User: The target is a TIGR02301 family protein from Limoniibacter endophyticus, possibly just one domain of it.

Target sequence: MRALLCAGLLAPLPVHAQVPYEKELLRLAEILGSLHYLRNLCGEEGGIWRNEMQKLIEIEKPDEAHRSRMIANFNRGYRSYGELYRQCTPMAVQVIERYTEEGGKIAETMSGRYGP

Starting 94-residue minibinder: MSAKLRRYMQIYLFLQFLRAAGGNNPEARRLLRRARQILNRLIDNVEGGDDDEEEDEEEMEEVLRLIRRIRRILEEEESEEEEERRRRRRRRRR

This is the structural model for those sequences.
Amino acid sequence: MRALLCAGLLAPLPVHAQVPYEKELLRLAEILGSLHYLRNLCGEEGGIWRNEMQKLIEIEKPDEAHRSRMIANFNRGYRSYGELYRQCTPMAVQVIERYTEEGGKIAETMSGRYGP
Amino acid sequence: MSAKLRRYMQIYLFLQFLRAAGGNNPEARRLLRRARQILNRLIDNVEGGDDDEEEDEEEMEEVLRLIRRIRRILEEEESEEEEERRRRRRRRRR
């Protein structure tokens, strides 16, 4: 009896539906964390990129588990460069430029999803 | 959250990356300020329930025009920097 009644529950789990852009959101959170550290290191004051992370969570309204992963990725991004870059070197600037480009591409894709 | 508000906030985040890429170019910075001002109004209006669909679309079209101009400025600067590096390399090889 239970096996037969569960047949309808074998539908492709819409309750377990994919979180849209989960991979992109996690990477973006990590980038925001890295930019928060590196750009402060290079003279940008304040928490511009931390504030953008807070806004991203407010926009996407992830469930608790997904929010925790996004925050963990932000913190990982923040910590990734603390031991490597203690001063604003040309290499730190190059990393900033690369992450700025990658983050911009992710943000653009999310805003216009599946555009050219 | 509405799809419209989500889109506005995602574009606002994209503008932050454009600002970071533009550095100190004064024209790009001016255009970014205007785009952000318009987008802030759009966000505030939606959150406050004062949005007007026709007016919002006109303002969003202006934001998109500003973004295209900013991209053109940044692409032109990148091309000029690349050309200068090639000149310096040619001089060193001689």

What is the site like?

Model: It is mostly helical, mixing hydrophobic residues such as W49, I59 and M110 with the acidic E52, E60 and E108. The binder's first helix lies along it, and its third helix reaches the target's E108. All structures and binding effects here come from evaluating computer-modelled interfaces, not from measurement. Each round changes the binder and is compared with the reference, the best design so far.

User: What does A3→P + Q10→L do?

Model: Predicted affinity increases, and the pair becomes the reference. In the first helix, Q10 hydrogen-bonds to the target's E60 and rests against its M110 and S111. Leucine gives up the bond but adds the target's Y114, which P3 also grazes. Hydrophobic packing may be worth more here than that bond.

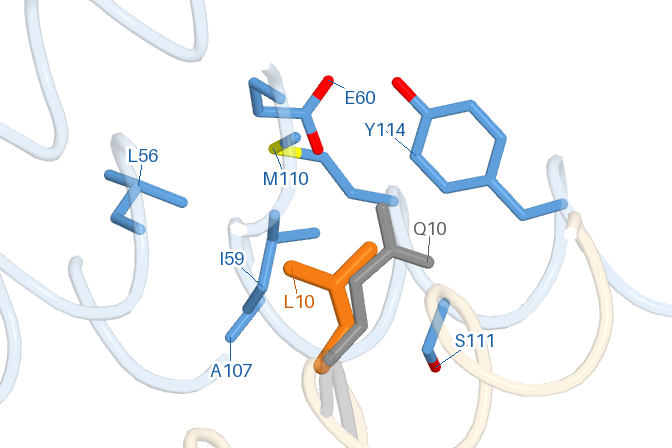
Q10→L near the target's E60, M110 and Y114, with the old side chain gray, the new one orange and target residues blue. Here and below, any dashes link polar atoms that lie close in one sampled model; some don't hold up in repeat predictions, and the text doesn't count them.

User: And F14→Y + Q16→M?

Model: The prediction stays about level, so the reference stands. Tyrosine meets the target's G104 and E108 just as phenylalanine does. Methionine keeps the target's W49 and E52 but loses its I48 and the hydrogen bond to E52, suggesting that bond is dispensable.

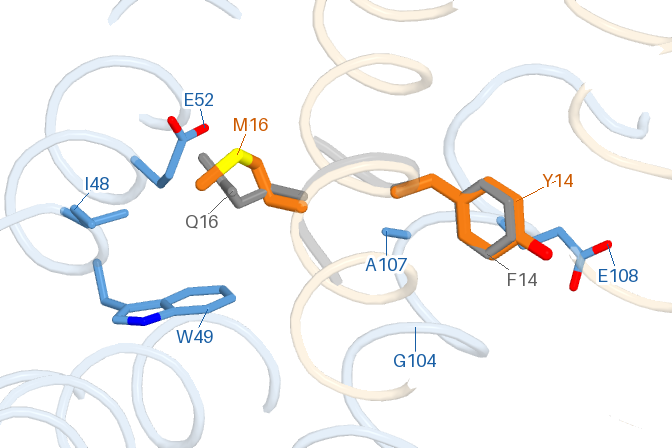
F14→Y + Q16→M with the target's I48, W49, E52, G104 and E108.

User: What about F17→I + A21→V?

Model: It comes out far behind in the prediction, with no reliable placement on the target. F17 normally nestles among the target's L28, L32, L35, W49, T100, G103, G104 and A107, while A21 only skims T100. Isoleucine probably cannot fill the ring's pocket, though valine's extra bulk may contribute.

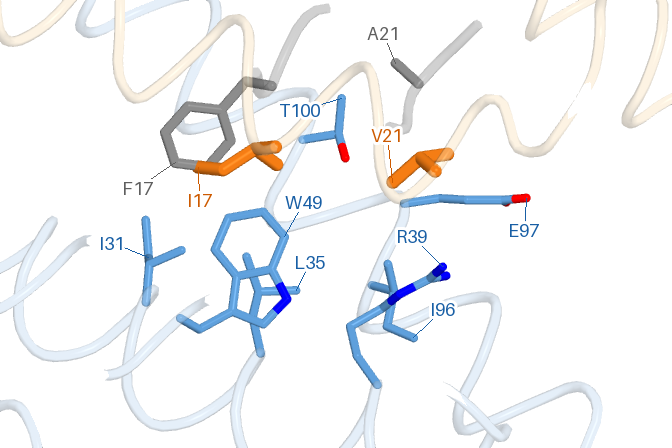
F17→I + A21→V with the target's L35, W49 and T100.

User: How does F17→L + A21→S + R71→N fare?

Model: Predicted affinity decreases sharply. L17 keeps the target's W49, G103 and G104 but no longer reaches the pocket's leucines. S21 rests on the target's T100, and neutral N71 loses the salt bridge to its E108. The binder also shifts, so the damage may have several sources.

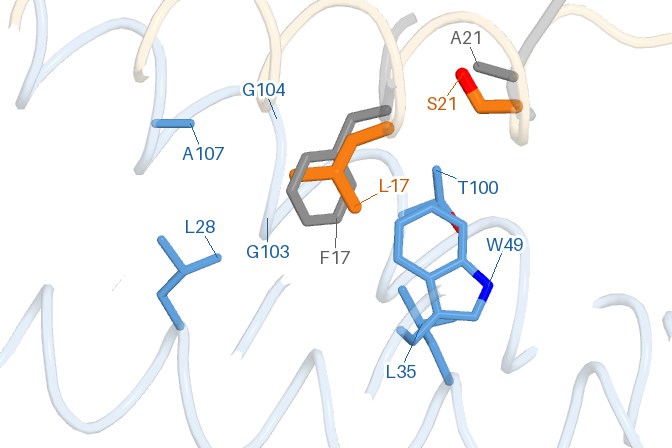
F17→L + A21→S with the target's L28, L35, W49 and G103.

User: What happens with R6→D + R7→A + L10→Y + R19→Y?

Model: This set comes out behind in the prediction. D6 loses arginine's hydrogen bond to the target's I59 backbone and puts a negative charge near its E60. A7 lets go of the target's G115 and P116, and Y19 makes no lasting contact. Y10 gains the target's L56 and a hydrogen bond to E60, but repulsion and lost packing plausibly outweigh that.

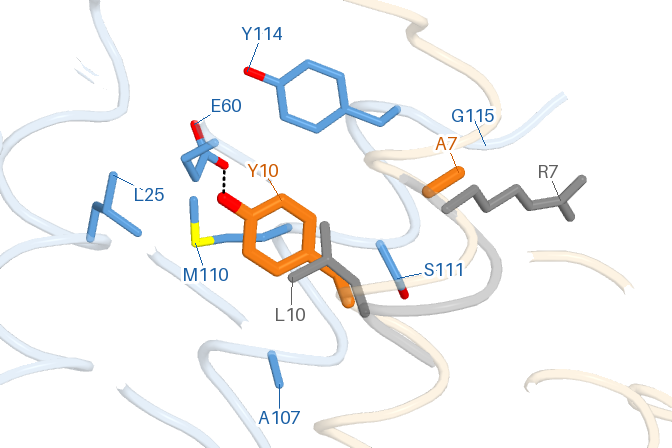
L10→Y + R7→A with the target's E60, M110, Y114 and G115.

User: And R6→I + R7→W + F17→K?

Model: Predicted affinity decreases greatly, and the model finds no dependable binding arrangement. Both replaced arginines lie against the target's Y114 in the reference. The likelier problem is lysine, since burying a charge in F17's hydrophobic pocket is costly.

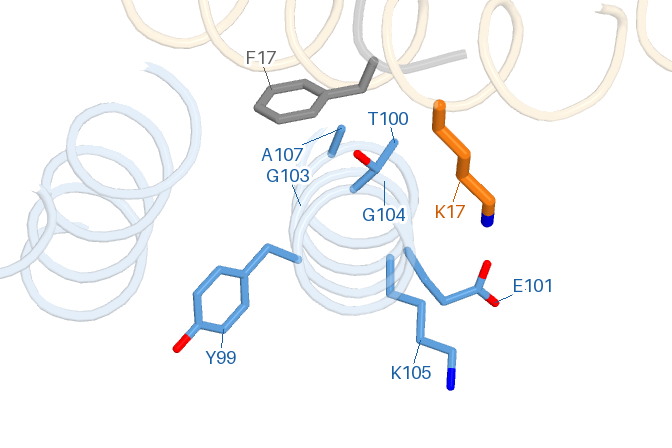
F17→K with the target's T100, G103, G104 and A107.

User: What about R6→V + F17→K?

Model: It also lands far behind in the prediction, again without a trustworthy pose. Keeping R7 therefore offers no rescue. Suspicion stays on K17, although valine also removes the arginine that grips the target's I59.

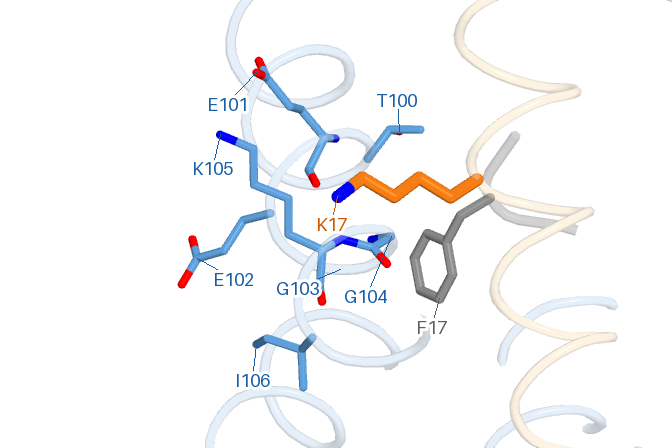
F17→K laid onto the earlier design's pose, with the target's T100, G103 and G104.

User: How about M9→R + F14→V?

Model: The pair comes out ahead in the prediction and is carried forward. R9 still lies against the target's I59, as its long hydrocarbon stem allows. Position 14 moves from the target's G104 to its A107 while keeping E108, and L10 now reaches the target's I59. The smaller valine may let the helix settle differently, but neither change is tested alone.

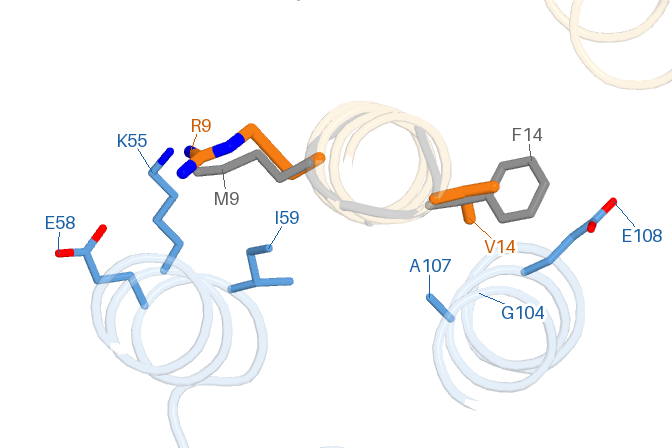
F14→V + M9→R with the target's I59, G104, A107 and E108.

User: What does L10→I + A20→M give?

Model: Predicted affinity decreases. I10 adds the target's A107 and Y114, and M20 extends beyond the target's W49 to its R39. Yet F17 loses the target's L32. The new side chains may disturb the ring's seating; touching more residues does not guarantee a better fit.

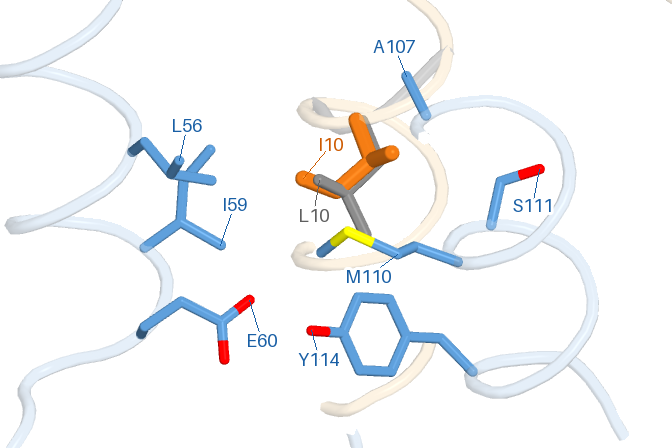
L10→I with the target's I59, A107, M110 and Y114.

User: And P3→Y + R7→S + E81→R?

Model: Predicted affinity is essentially unchanged, and the reference stays. Y3 leans on the target's Y114, where proline only brushes its P116, and S7, like R7, makes glancing contact. In the third helix, R81 removes a negative charge near the target's E97. These edge positions seem tolerant.

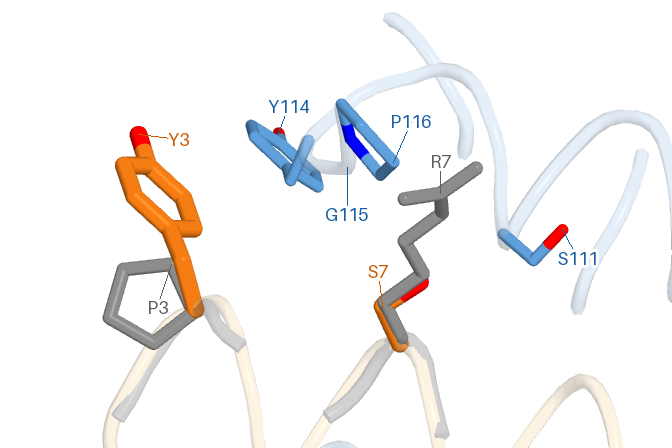
R7→S + P3→Y with the target's S111, Y114, G115 and P116.

User: What about L10→R + L13→V?

Model: It roughly ties in the prediction and is not kept. R10 trades packing on the target's I59 for contact with its Y21, a salt bridge to E60 and a hydrogen bond to the M110 backbone. Shorter V13 keeps the target's A107 but loses its E52. Gains and losses may cancel.

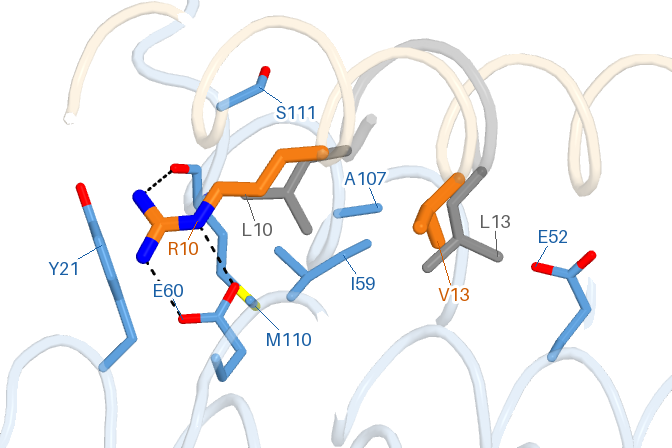
L10→R + L13→V with the target's Y21, E52, E60, A107 and M110.

User: How does F17→H + A20→N do?

Model: It falls far behind in the prediction. Histidine hydrogen-bonds to the target's T100 backbone but loses its L28, L32 and L35, while N20 adds the target's R39 to W49. A smaller, polar ring seems a poor match for the leucine-lined pocket.

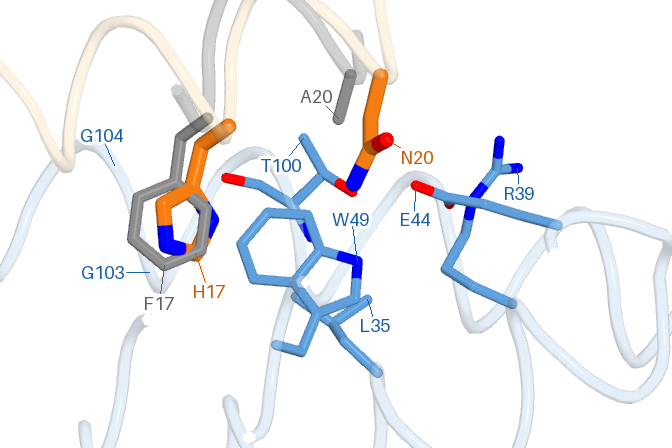
F17→H + A20→N with the target's L35, R39, W49 and T100.

User: What comes of R6→K + D51→E + R71→K?

Model: Predicted affinity increases, making this the reference. K6 keeps the target's I59 and Y114 but loses the salt bridge to its E60. K71 preserves the bridge to the target's E108, and loop position 51 stays clear of the interface. The binder's R7 and L10 regain the target's Y114, which may help, though the cause is unclear.

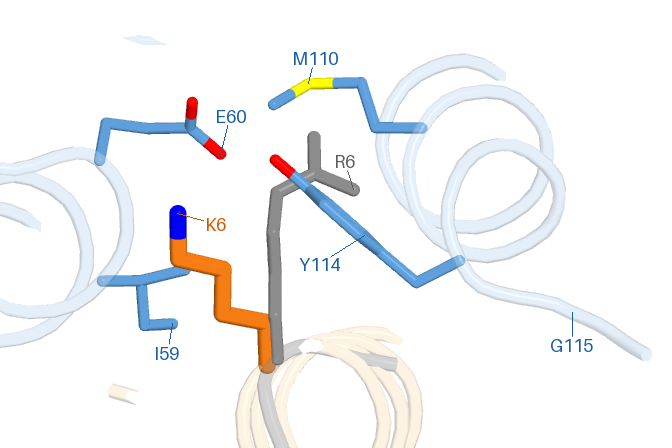
R6→K with the target's I59, E60 and Y114.

User: And K6→R + R9→M + L10→Q + K71→R?

Model: Restoring these starting residues puts the design far behind in the prediction. R6 and Q10 regain polar links to the target's E60, but both lose its Y114, and Q10 also loses I59 and M110. Positions 9 and 71 keep their partners. As the first round suggests, hydrophobic packing may matter more than those links.

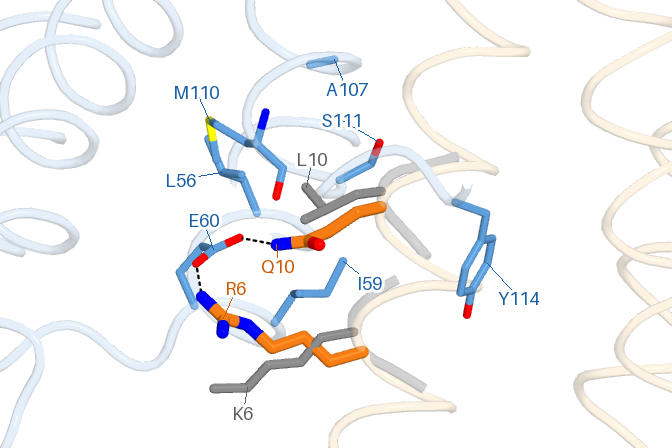
L10→Q + K6→R with the target's I59, E60, M110 and Y114.

User: What about I11→L + M60→L + S79→A + R85→E?

Model: The prediction hardly moves, so none is kept. L11 sits more firmly on the target's S111 than isoleucine does. The other positions, all in the third helix, have no stable target contact before or after.

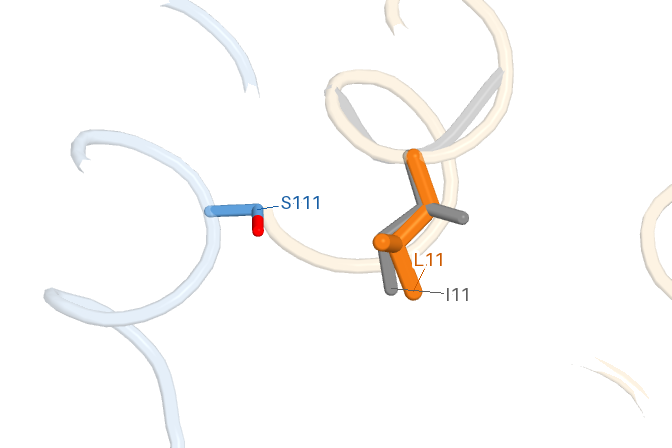
I11→L beside the target's S111.

User: How does L10→R + V14→S turn out?

Model: Predicted affinity decreases. R10 again bridges to the target's E60, giving up its I59 and Y114. S14 loses the target's E108 and hydrogen-bonds to Y114, which K6 and R7 no longer touch. Since R10 is tolerated alongside V13, serine or this particular combination may be responsible.

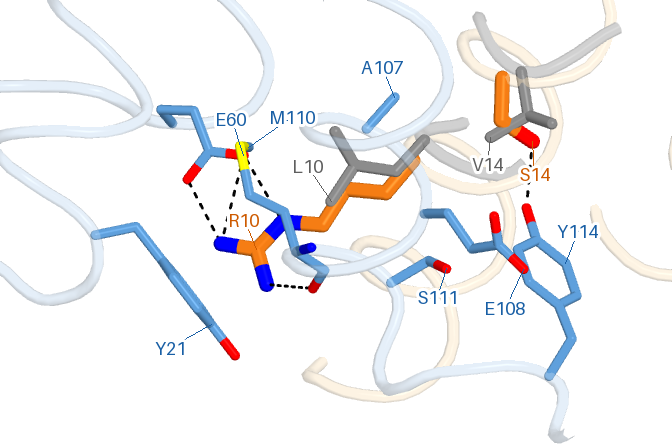
L10→R + V14→S with the target's E60, A107, E108 and Y114.

User: And P3→E + I11→V + F17→M?

Model: This comes out behind in the prediction. E3 lies closer against the target's Y114, and V11 still just skims its S111. M17 retains much of the pocket, including the target's L35, but loses L28 and A107. Flexible, hydrophobic methionine seems only a partial substitute for the ring.

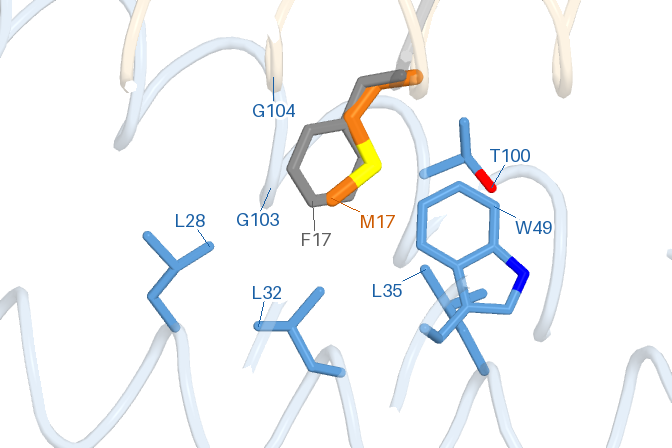
F17→M with the target's L28, L32, L35 and W49.

User: What does K4→P + L5→E + Y12→R + L13→I do?

Model: It comes out ahead in the prediction and becomes the reference. Position 13 moves from the target's E52 and A107 to its L56, a natural hydrophobic partner for isoleucine. F17 exchanges the target's A107 for L32. Positions 4, 5 and 12 make no steady contact before or after, but could influence the helix, so I13 cannot take sole credit.

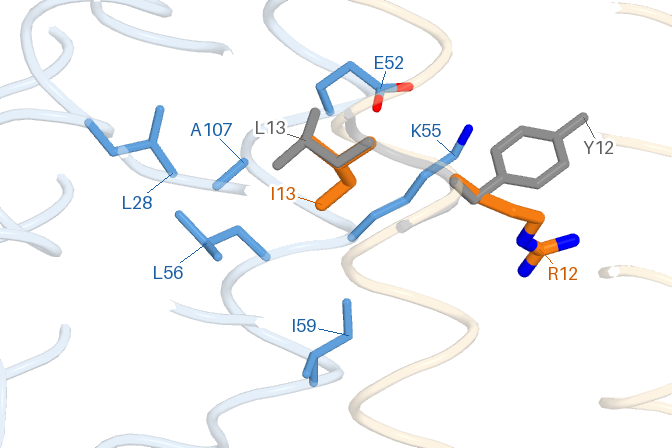
L13→I + Y12→R with the target's E52, L56 and A107.

User: How about I13→M + V14→W?

Model: Predicted affinity stays about the same, and the reference holds. M13 keeps the target's L56 and adds its E52. W14 swaps the target's A107 for G104 while retaining E108, but K71's salt bridge disappears. Larger side chains apparently fit without net benefit.

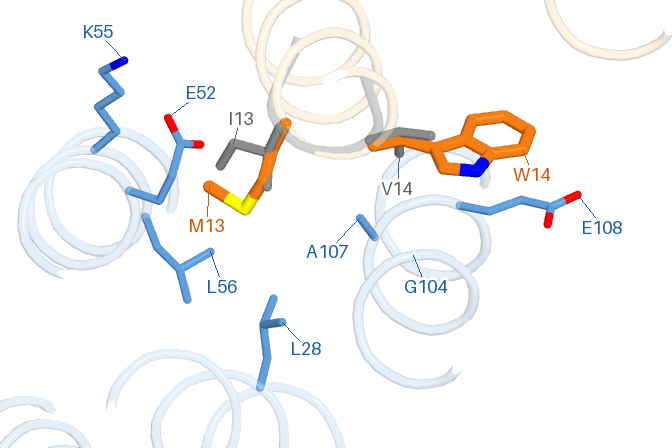
I13→M + V14→W with the target's E52, L56, G104 and E108.

User: Which design is best overall?

Model: The one combining A3→P + K4→P + L5→E + R6→K + M9→R + Q10→L + Y12→R + L13→I + F14→V + D51→E + R71→K. It comes out far ahead of the start in the prediction, with a confidently modelled interface.

Final sequence: MSPPEKRYRLIRIVLQFLRAAGGNNPEARRLLRRARQILNRLIDNVEGGDEDEEEDEEEMEEVLRLIRRIKRILEEEESEEEEERRRRRRRRRR

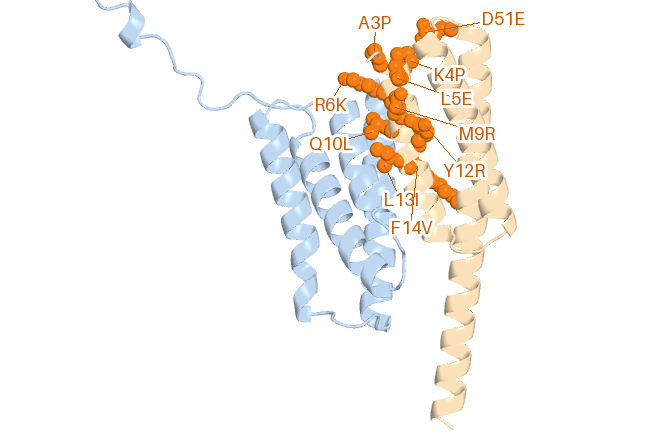
The final complex, with the target pale blue, the binder pale orange and side chains that differ from the start as orange spheres.

User: So what does this target want from a binder?

Model: The predictions favor phenylalanine at binder position 17, in the pocket between the target's leucines, W49 and glycines. Every design replacing it falls behind, though always with other changes. They also favor leucine at 10 against the target's I59, M110 and Y114, with arginine sometimes tolerated. Hydrophobic residues suit 13 and 14, where size is flexible; the best design has isoleucine on the target's L56 and valine on its A107.

Around that core, they favor long, positive side chains at 6 and 9 along the target's I59, lysine at 71 opposite its E108, and keeping the small A20 against its W49. They disfavor charged, polar or smaller residues at 17, an acid at 6 near the target's E60, and trading hydrophobic packing for glutamine's hydrogen bond at 10.